A lone arginine stood among the leucines, serines and acidic residues of this largely helical site on PhoU, the phosphate transport system regulatory protein from Actinomycetota. A 93-residue minibinder lay across it, using its second and third helices. Every structure here, and every verdict on binding, was computed rather than measured.

Target sequence: MQYQSDYILRLIEQMGGLIRRATEKMRTGGAEEPYELADQAIGLALDMDPSIASRLSPQSLASLLELGNLDDRVVELVAQAIELEADVLQSGGELIAADVRRDQANAVRSLLGPMHAN

Starting binder: SEIIELFERIEETLIEWLEEHPGSGNKIPRFIEALVDDVREAIEFAEHESEEEVKEIAEDFIEILEALLPKLPEDLREKLEELVDELKEVVNQ

Predicted complex (target, then binder):
Amino acid sequence: MQYQSDYILRLIEQMGGLIRRATEKMRTGGAEEPYELADQAIGLALDMDPSIASRLSPQSLASLLELGNLDDRVVELVAQAIELEADVLQSGGELIAADVRRDQANAVRSLLGPMHAN
Amino acid sequence: SEIIELFERIEETLIEWLEEHPGSGNKIPRFIEALVDDVREAIEFAEHESEEEVKEIAEDFIEILEALLPKLPEDLREKLEELVDELKEVVNQ
Repeated sequence: MQYQSDYILRLIEQMGGLIRRATEKMRTGGAEEPYELADQAIGLALDMDPSIASRLSPQSLASLLELGNLDDRVVELVAQAIELEADVLQSGGELIAADVRRDQANAVRSLLGPMHAN
Repeated sequence: SEIIELFERIEETLIEWLEEHPGSGNKIPRFIEALVDDVREAIEFAEHESEEEVKEIAEDFIEILEALLPKLPEDLREKLEELVDELKEVVNQ
């Protein structure tokens, strides 16, 4: 049975599409649309309002994602989406908020790869 | 303040749960430990703010906690739901 794999592949495709669109819009100078697209990707992964995720400490966000047992590819896409939000905030002069988002993305990325490979 | 006292009760409830469930390397205790740290930061920040700002901090934390409650073990969720309800009552006074 591959029902879970099909769901995960669709999720990865949807998130990847949103992130690619956000990246392209950043190159053409739109700030608000890239942030909204990144938020949509995060919300899909967490099945949660992304405004809640943005208000969690880096450790709380990473621990929350860990509880979800997400595919590593989904975790990476979440980190990429958060980094896009940080880039938008930084370009808009929101330097403290951007630093927090960067710390969140780093904490999320710390879930990737074997910490205890056996 | 009454709000800060409720935050302290939330912190205590989380810590008591952790003490009853040794095994800090597991996912759920790690999440609870991170929440304890978040509550402590909220208390520390609130202790230096006006009563109106403390209410705003509490309103924000209520929203966050309500979103996180479904992720918590049932016994802990039930206790925290009661404290969140009390916090809502105090904030709406």

Each variant was made from the current lead, the best binder up to that point.

## Variant 1

F31W, D38E and E63A came together. Binder Phe31 had rested on target Ser63, Leu64 and Leu67, Asp38 had hydrogen-bonded to Ser57 and Ser60, and Glu63 had met Ile52 and Arg55. The set was predicted to be very detrimental to binding. Trp31 and Glu38 kept their partners, but Ala63 lost the Arg55 salt bridge; no single replacement could be blamed.

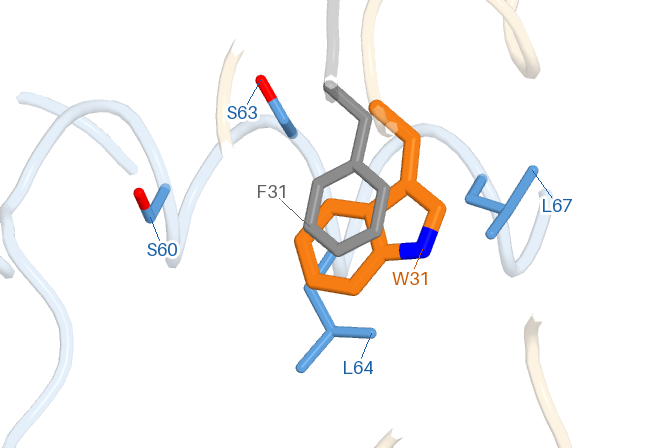
F31W is shown beside target Ser63, Leu64 and Leu67, with the old side chain gray, the new one orange and target residues blue. Only one of the repeated predictions is pictured each time, with dashes for its possible hydrogen bonds; the text counts only contacts that most of the models share.

## Variant 2

I64E replaced an isoleucine that grazed target Ile52, Arg55 and Leu56. In the model, it performed worse than the current lead. Glu64 paired with Arg55, but binder Ala34 lost its backbone hydrogen bond to target Ser60. A charge probably suited these partly hydrophobic surroundings poorly.

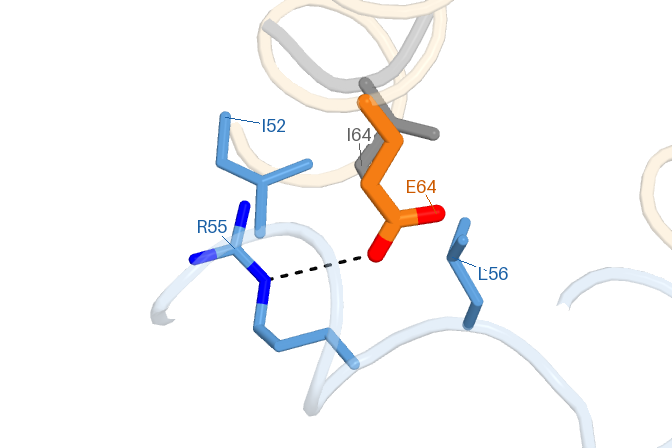
I64E is shown with target Ile52, Arg55 and Leu56.

## Variant 3

R30I, D60T and L68N replaced the binder's salt-bridge partners for target Glu66 and Arg55, and a leucine lying against target Leu64. Versus the current lead, this was probably a much weaker binder. It could not be placed reliably, perhaps because charge pairing and hydrophobic contact were removed together.

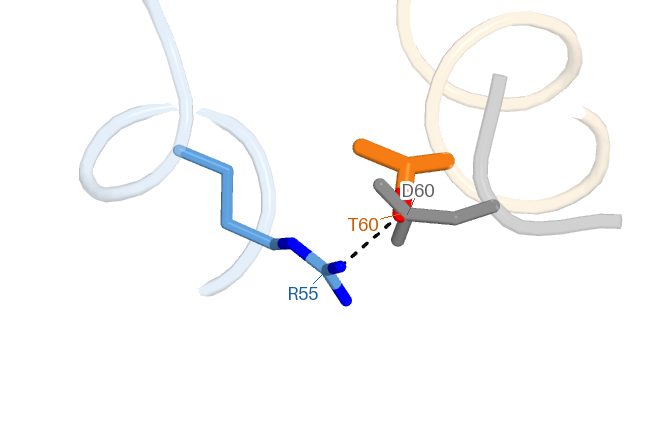
D60T is shown with target Arg55.

## Variant 4

K71R replaced a helix 3 lysine that leaned on target Leu64. It was predicted to benefit binding, and the variant became the current lead. Arg71 hydrogen-bonded to the target backbone at Leu46 and Asp47 and lay against Met48. Its guanidinium, with several hydrogen-bond donors, probably suited those carbonyls better than lysine's amine.

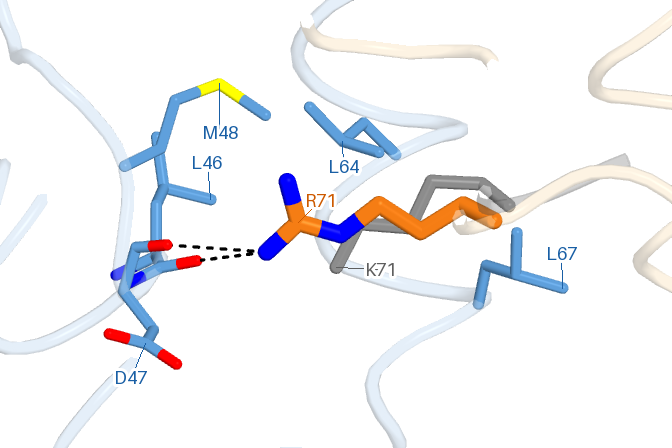
K71R is shown with target Leu46, Asp47, Met48 and Leu64.

## Variant 5

K27H, R30S and D38Y all fell on helix 2, where Lys27 had touched target Glu66 and Asn69, Arg30 had paired with Glu66, and Asp38 had held Ser57 and Ser60. The modelled variant performed far worse than the current lead. No dependable binding geometry emerged, plausibly because three polar anchors changed at once.

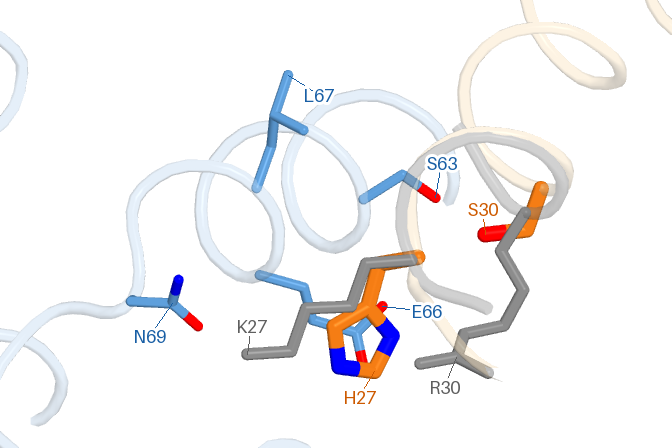
K27H and R30S are shown with target Glu66 and Asn69.

## Variant 6

V54I enlarged a helix 3 residue with no lasting target contact. The variant was probably as good a binder as the current lead, and was not kept. Ile54 likewise stayed outside the interface.

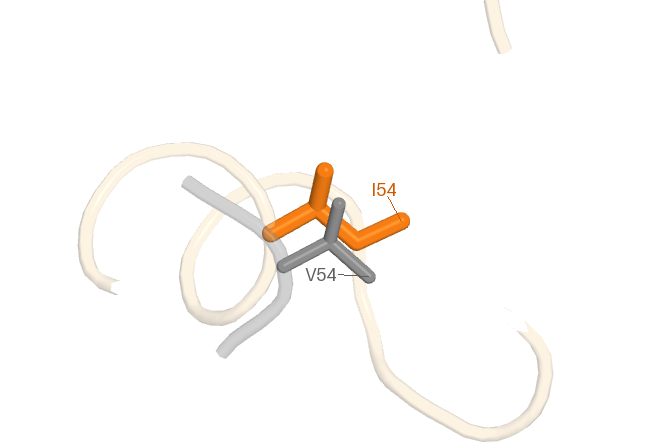
V54I is shown with no target residue nearby.

## Variant 7

K27Q, D60Q and R71V replaced the partners of target Glu66 and Asn69, of Arg55, and of Leu46 through Met48, respectively. Together they were predicted to be detrimental to binding. Gln27 kept its partners, but Gln60 let go of Arg55, Val71 made only glancing contacts, and binder Glu63 left target Ile52. The helix 3 losses seemed the likelier cause.

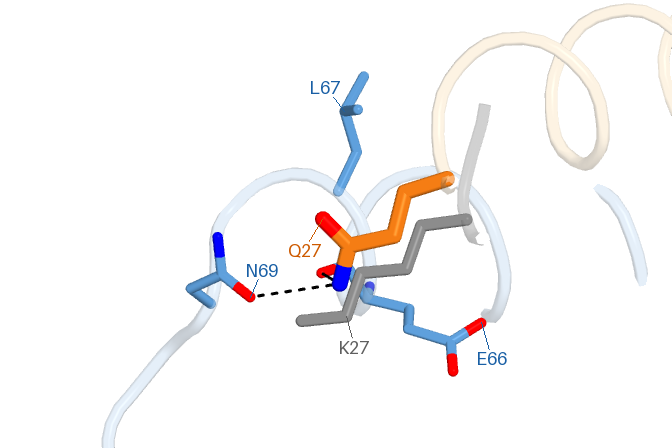
K27Q is shown with target Glu66, Leu67 and Asn69.

## Variant 8

E49K reversed a charge in a binder loop away from the target. Its computed performance was on par with the current lead, which stayed. Lys49 found no partner, and binder Arg71 slipped off target Met48 at no evident cost.

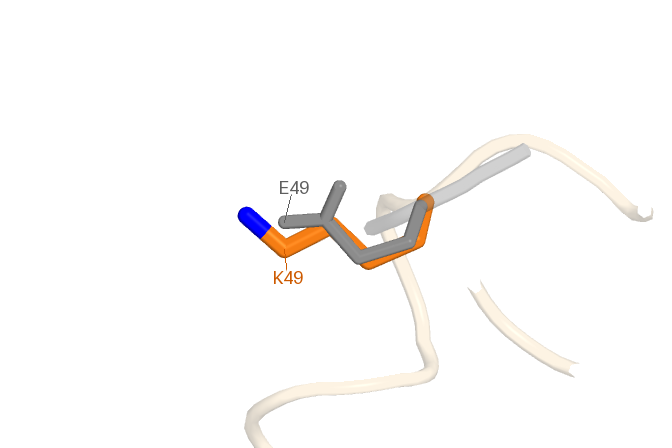
E49K is shown with no target residue in range.

## Variant 9

R30Y, D60Q and E63V replaced three salt-bridging residues, the first paired with target Glu66 and the others with Arg55. This was probably a weaker binder than the current lead. Gln60 still hydrogen-bonded to Arg55, but Tyr30 and Val63 only brushed the target, suggesting that neutral contacts could not make up for the charge pairs.

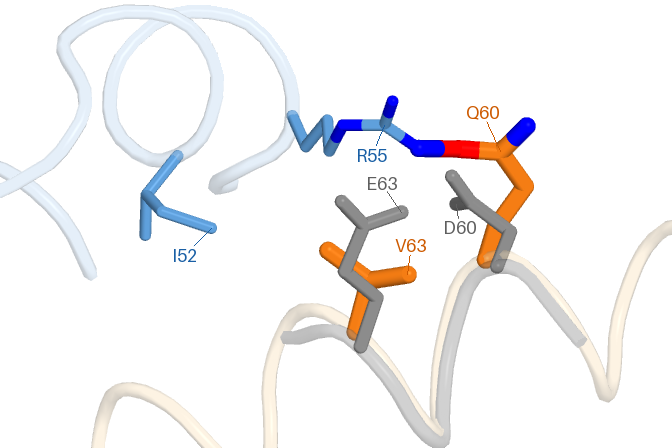
E63V and D60Q are shown with target Ile52 and Arg55.

## Variant 10

K27Y, L35H and I64W introduced rings where Lys27 had met target Glu66 and Asn69, Leu35 had grazed Ser60, and Ile64 had rested on Arg55. The predicted effect on binding was severely detrimental. Crowding was a possible cause, but the placement was too uncertain to tell.

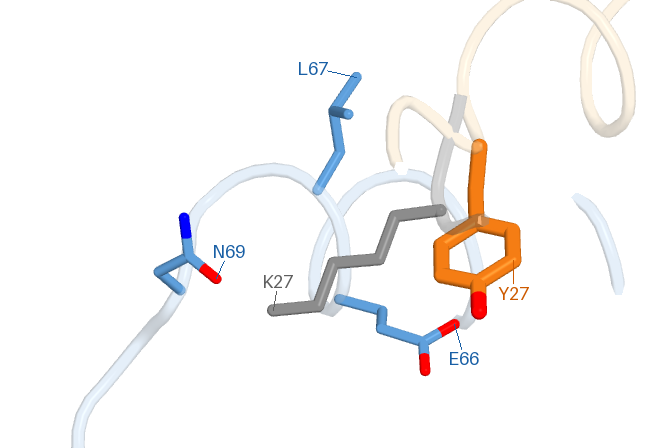
K27Y is shown near target Glu66, Leu67 and Asn69, with the variant overlaid on the earlier pose.

## Variant 11

F31M alone replaced the ring lying across target Ser63, Leu64 and Leu67. In the prediction, it performed worse than the current lead. Met31 lost Leu67, and other binder contacts with target Ser60, Ile52 and Met48 went too, although Lys27 gained a bond to the target's Glu66 backbone. The rigid ring probably helped seat the whole binder.

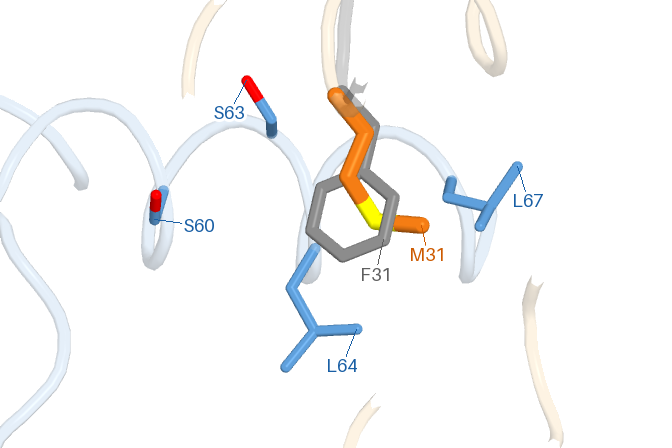
F31M is shown with target Ser63, Leu64 and Leu67.

## Variant 12

D37Y, D38N and A67W replaced residues that respectively skimmed target Gln59, bonded to Ser57 and Ser60, and sat against Ile52. This was probably a far weaker binder than the current lead. With no trustworthy model of the complex, the contacts could not explain why.

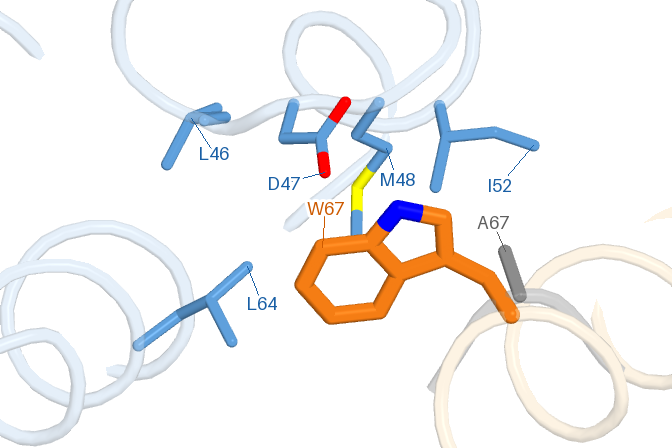
A67W is shown near target Met48, Ile52 and Leu64, with the variant overlaid on the earlier pose.

## Variant 13

F45V shrank a helix 2 residue with no persistent target contact. It was predicted to be neutral for binding and was not kept. Val45 also lay clear of the target.

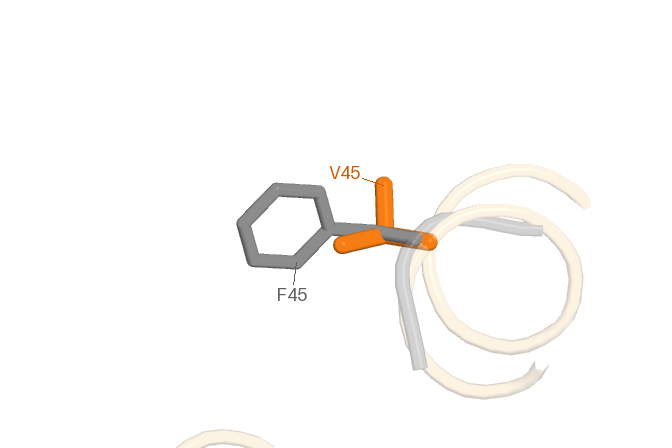
F45V is shown without any neighboring target residue.

## Variant 14

D38S shortened the aspartate that bridged target Ser57 and Ser60. The computed variant performed far worse than the current lead. Ser38 held only Ser60, suggesting that the carboxylate's reach and grip on both serines mattered greatly.

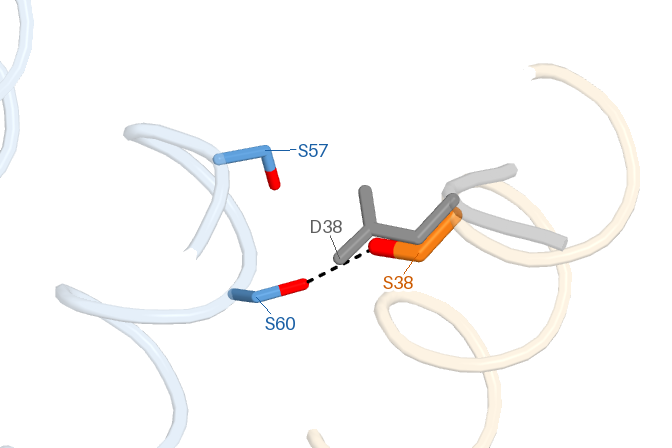
D38S is shown with target Ser57 and Ser60.

## Variant 15

I28E put a charge where an isoleucine had rested on target Leu67. This was probably an equally good binder, and the current lead stayed. Glu28 hardly reached Leu67 and binder Arg71 left target Met48, so both contacts appeared dispensable.

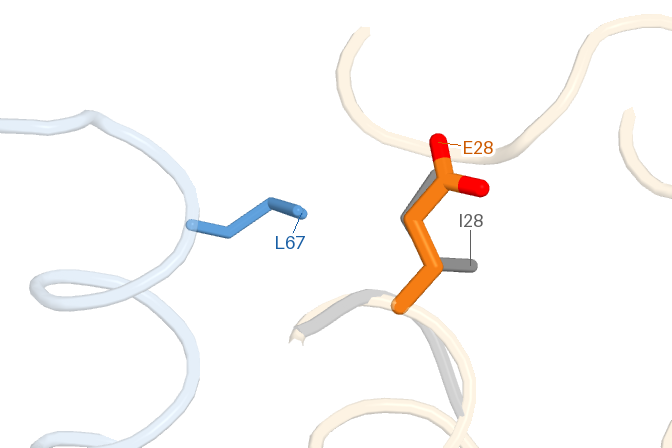
I28E is shown with target Leu67.

## Variant 16

P29A, A34N and V84A came together. Only Ala34 had touched the target, at Gln59 and Ser60. The set was predicted to benefit binding and joined K71R in the current lead. Asn34 kept those contacts and added hydrogen bonds to the target's Gln59 backbone and Ser63, while Arg71 left target Met48. The new bonds were a plausible explanation, though A34N was never tested alone.

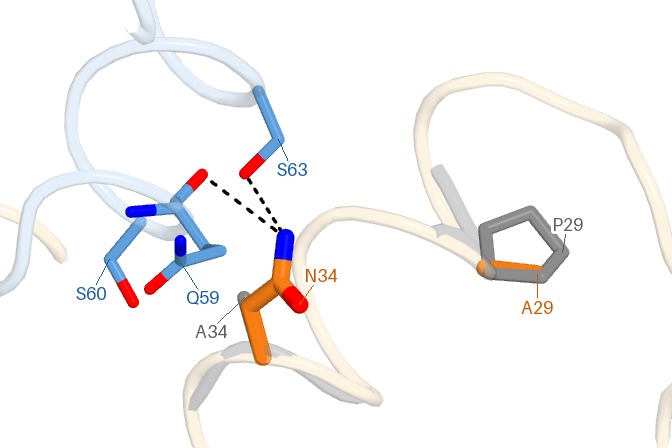
A34N and P29A are shown with target Gln59, Ser60 and Ser63.

## Variant 17

E16D shortened a helix 1 residue outside the interface. In the model it performed on par with the current lead and was not kept. Asp16 found no target partner either.

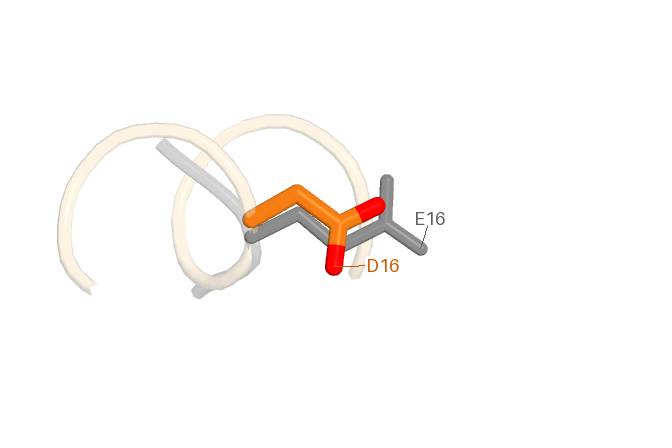
E16D is shown with no target residue close by.

## Variant 18

D38N, A67K and L68I replaced the partners of target Ser57 and Ser60, of Ile52, and of Leu64. Versus the current lead, this was probably a much weaker binder. Lys67 gained a salt bridge to target Asp47, but Asn38 lost Ser57 and Ile68 scarcely met Leu64. Binder Glu63 and Arg71 also lost their bonds to target Arg55 and Leu46. The Ser57 loss echoed D38S and may have contributed.

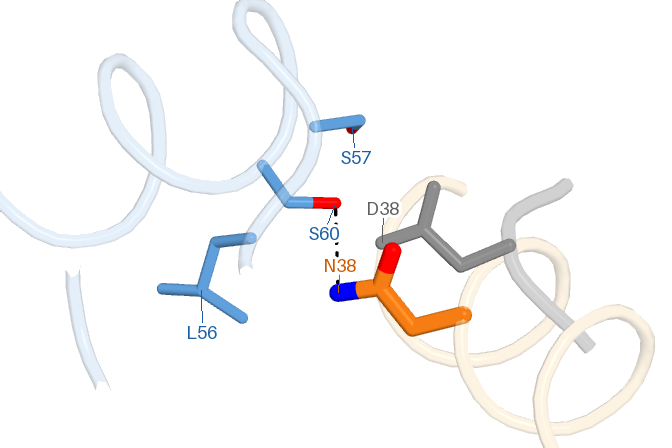
D38N is shown with target Leu56, Ser57 and Ser60.

## What the target wanted

The best design carried P29A, A34N, K71R and V84A. It was predicted to bind better than the start, with a confidently modelled interface.

Final binder: SEIIELFERIEETLIEWLEEHPGSGNKIARFIENLVDDVREAIEFAEHESEEEVKEIAEDFIEILEALLPRLPEDLREKLEELADELKEVVNQ

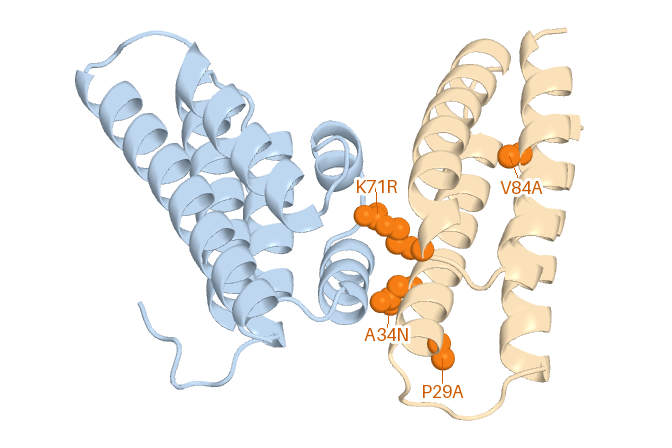
The final complex is shown with the target pale blue, the binder pale orange and the replaced side chains as orange spheres.

On binder helix 2, the predictions favored phenylalanine at 31 against target Leu64 and Leu67, and aspartate at 38 bridging Ser57 and Ser60. Asparagine at 34 probably added to that polar network. On helix 3, they favored arginine at 71, reaching the target's Leu46 backbone, and isoleucine over glutamate at 64. Combined replacements suggested, less firmly, keeping acids at 60 and 63 around target Arg55 and arginine at 30 opposite Glu66.

The predictions argued against replacing Asp38, removing several salt bridges together, or adding several bulky rings to the interface. Binder positions 16, 28, 45, 49 and 54 tolerated the replacements tried, but gained nothing from them.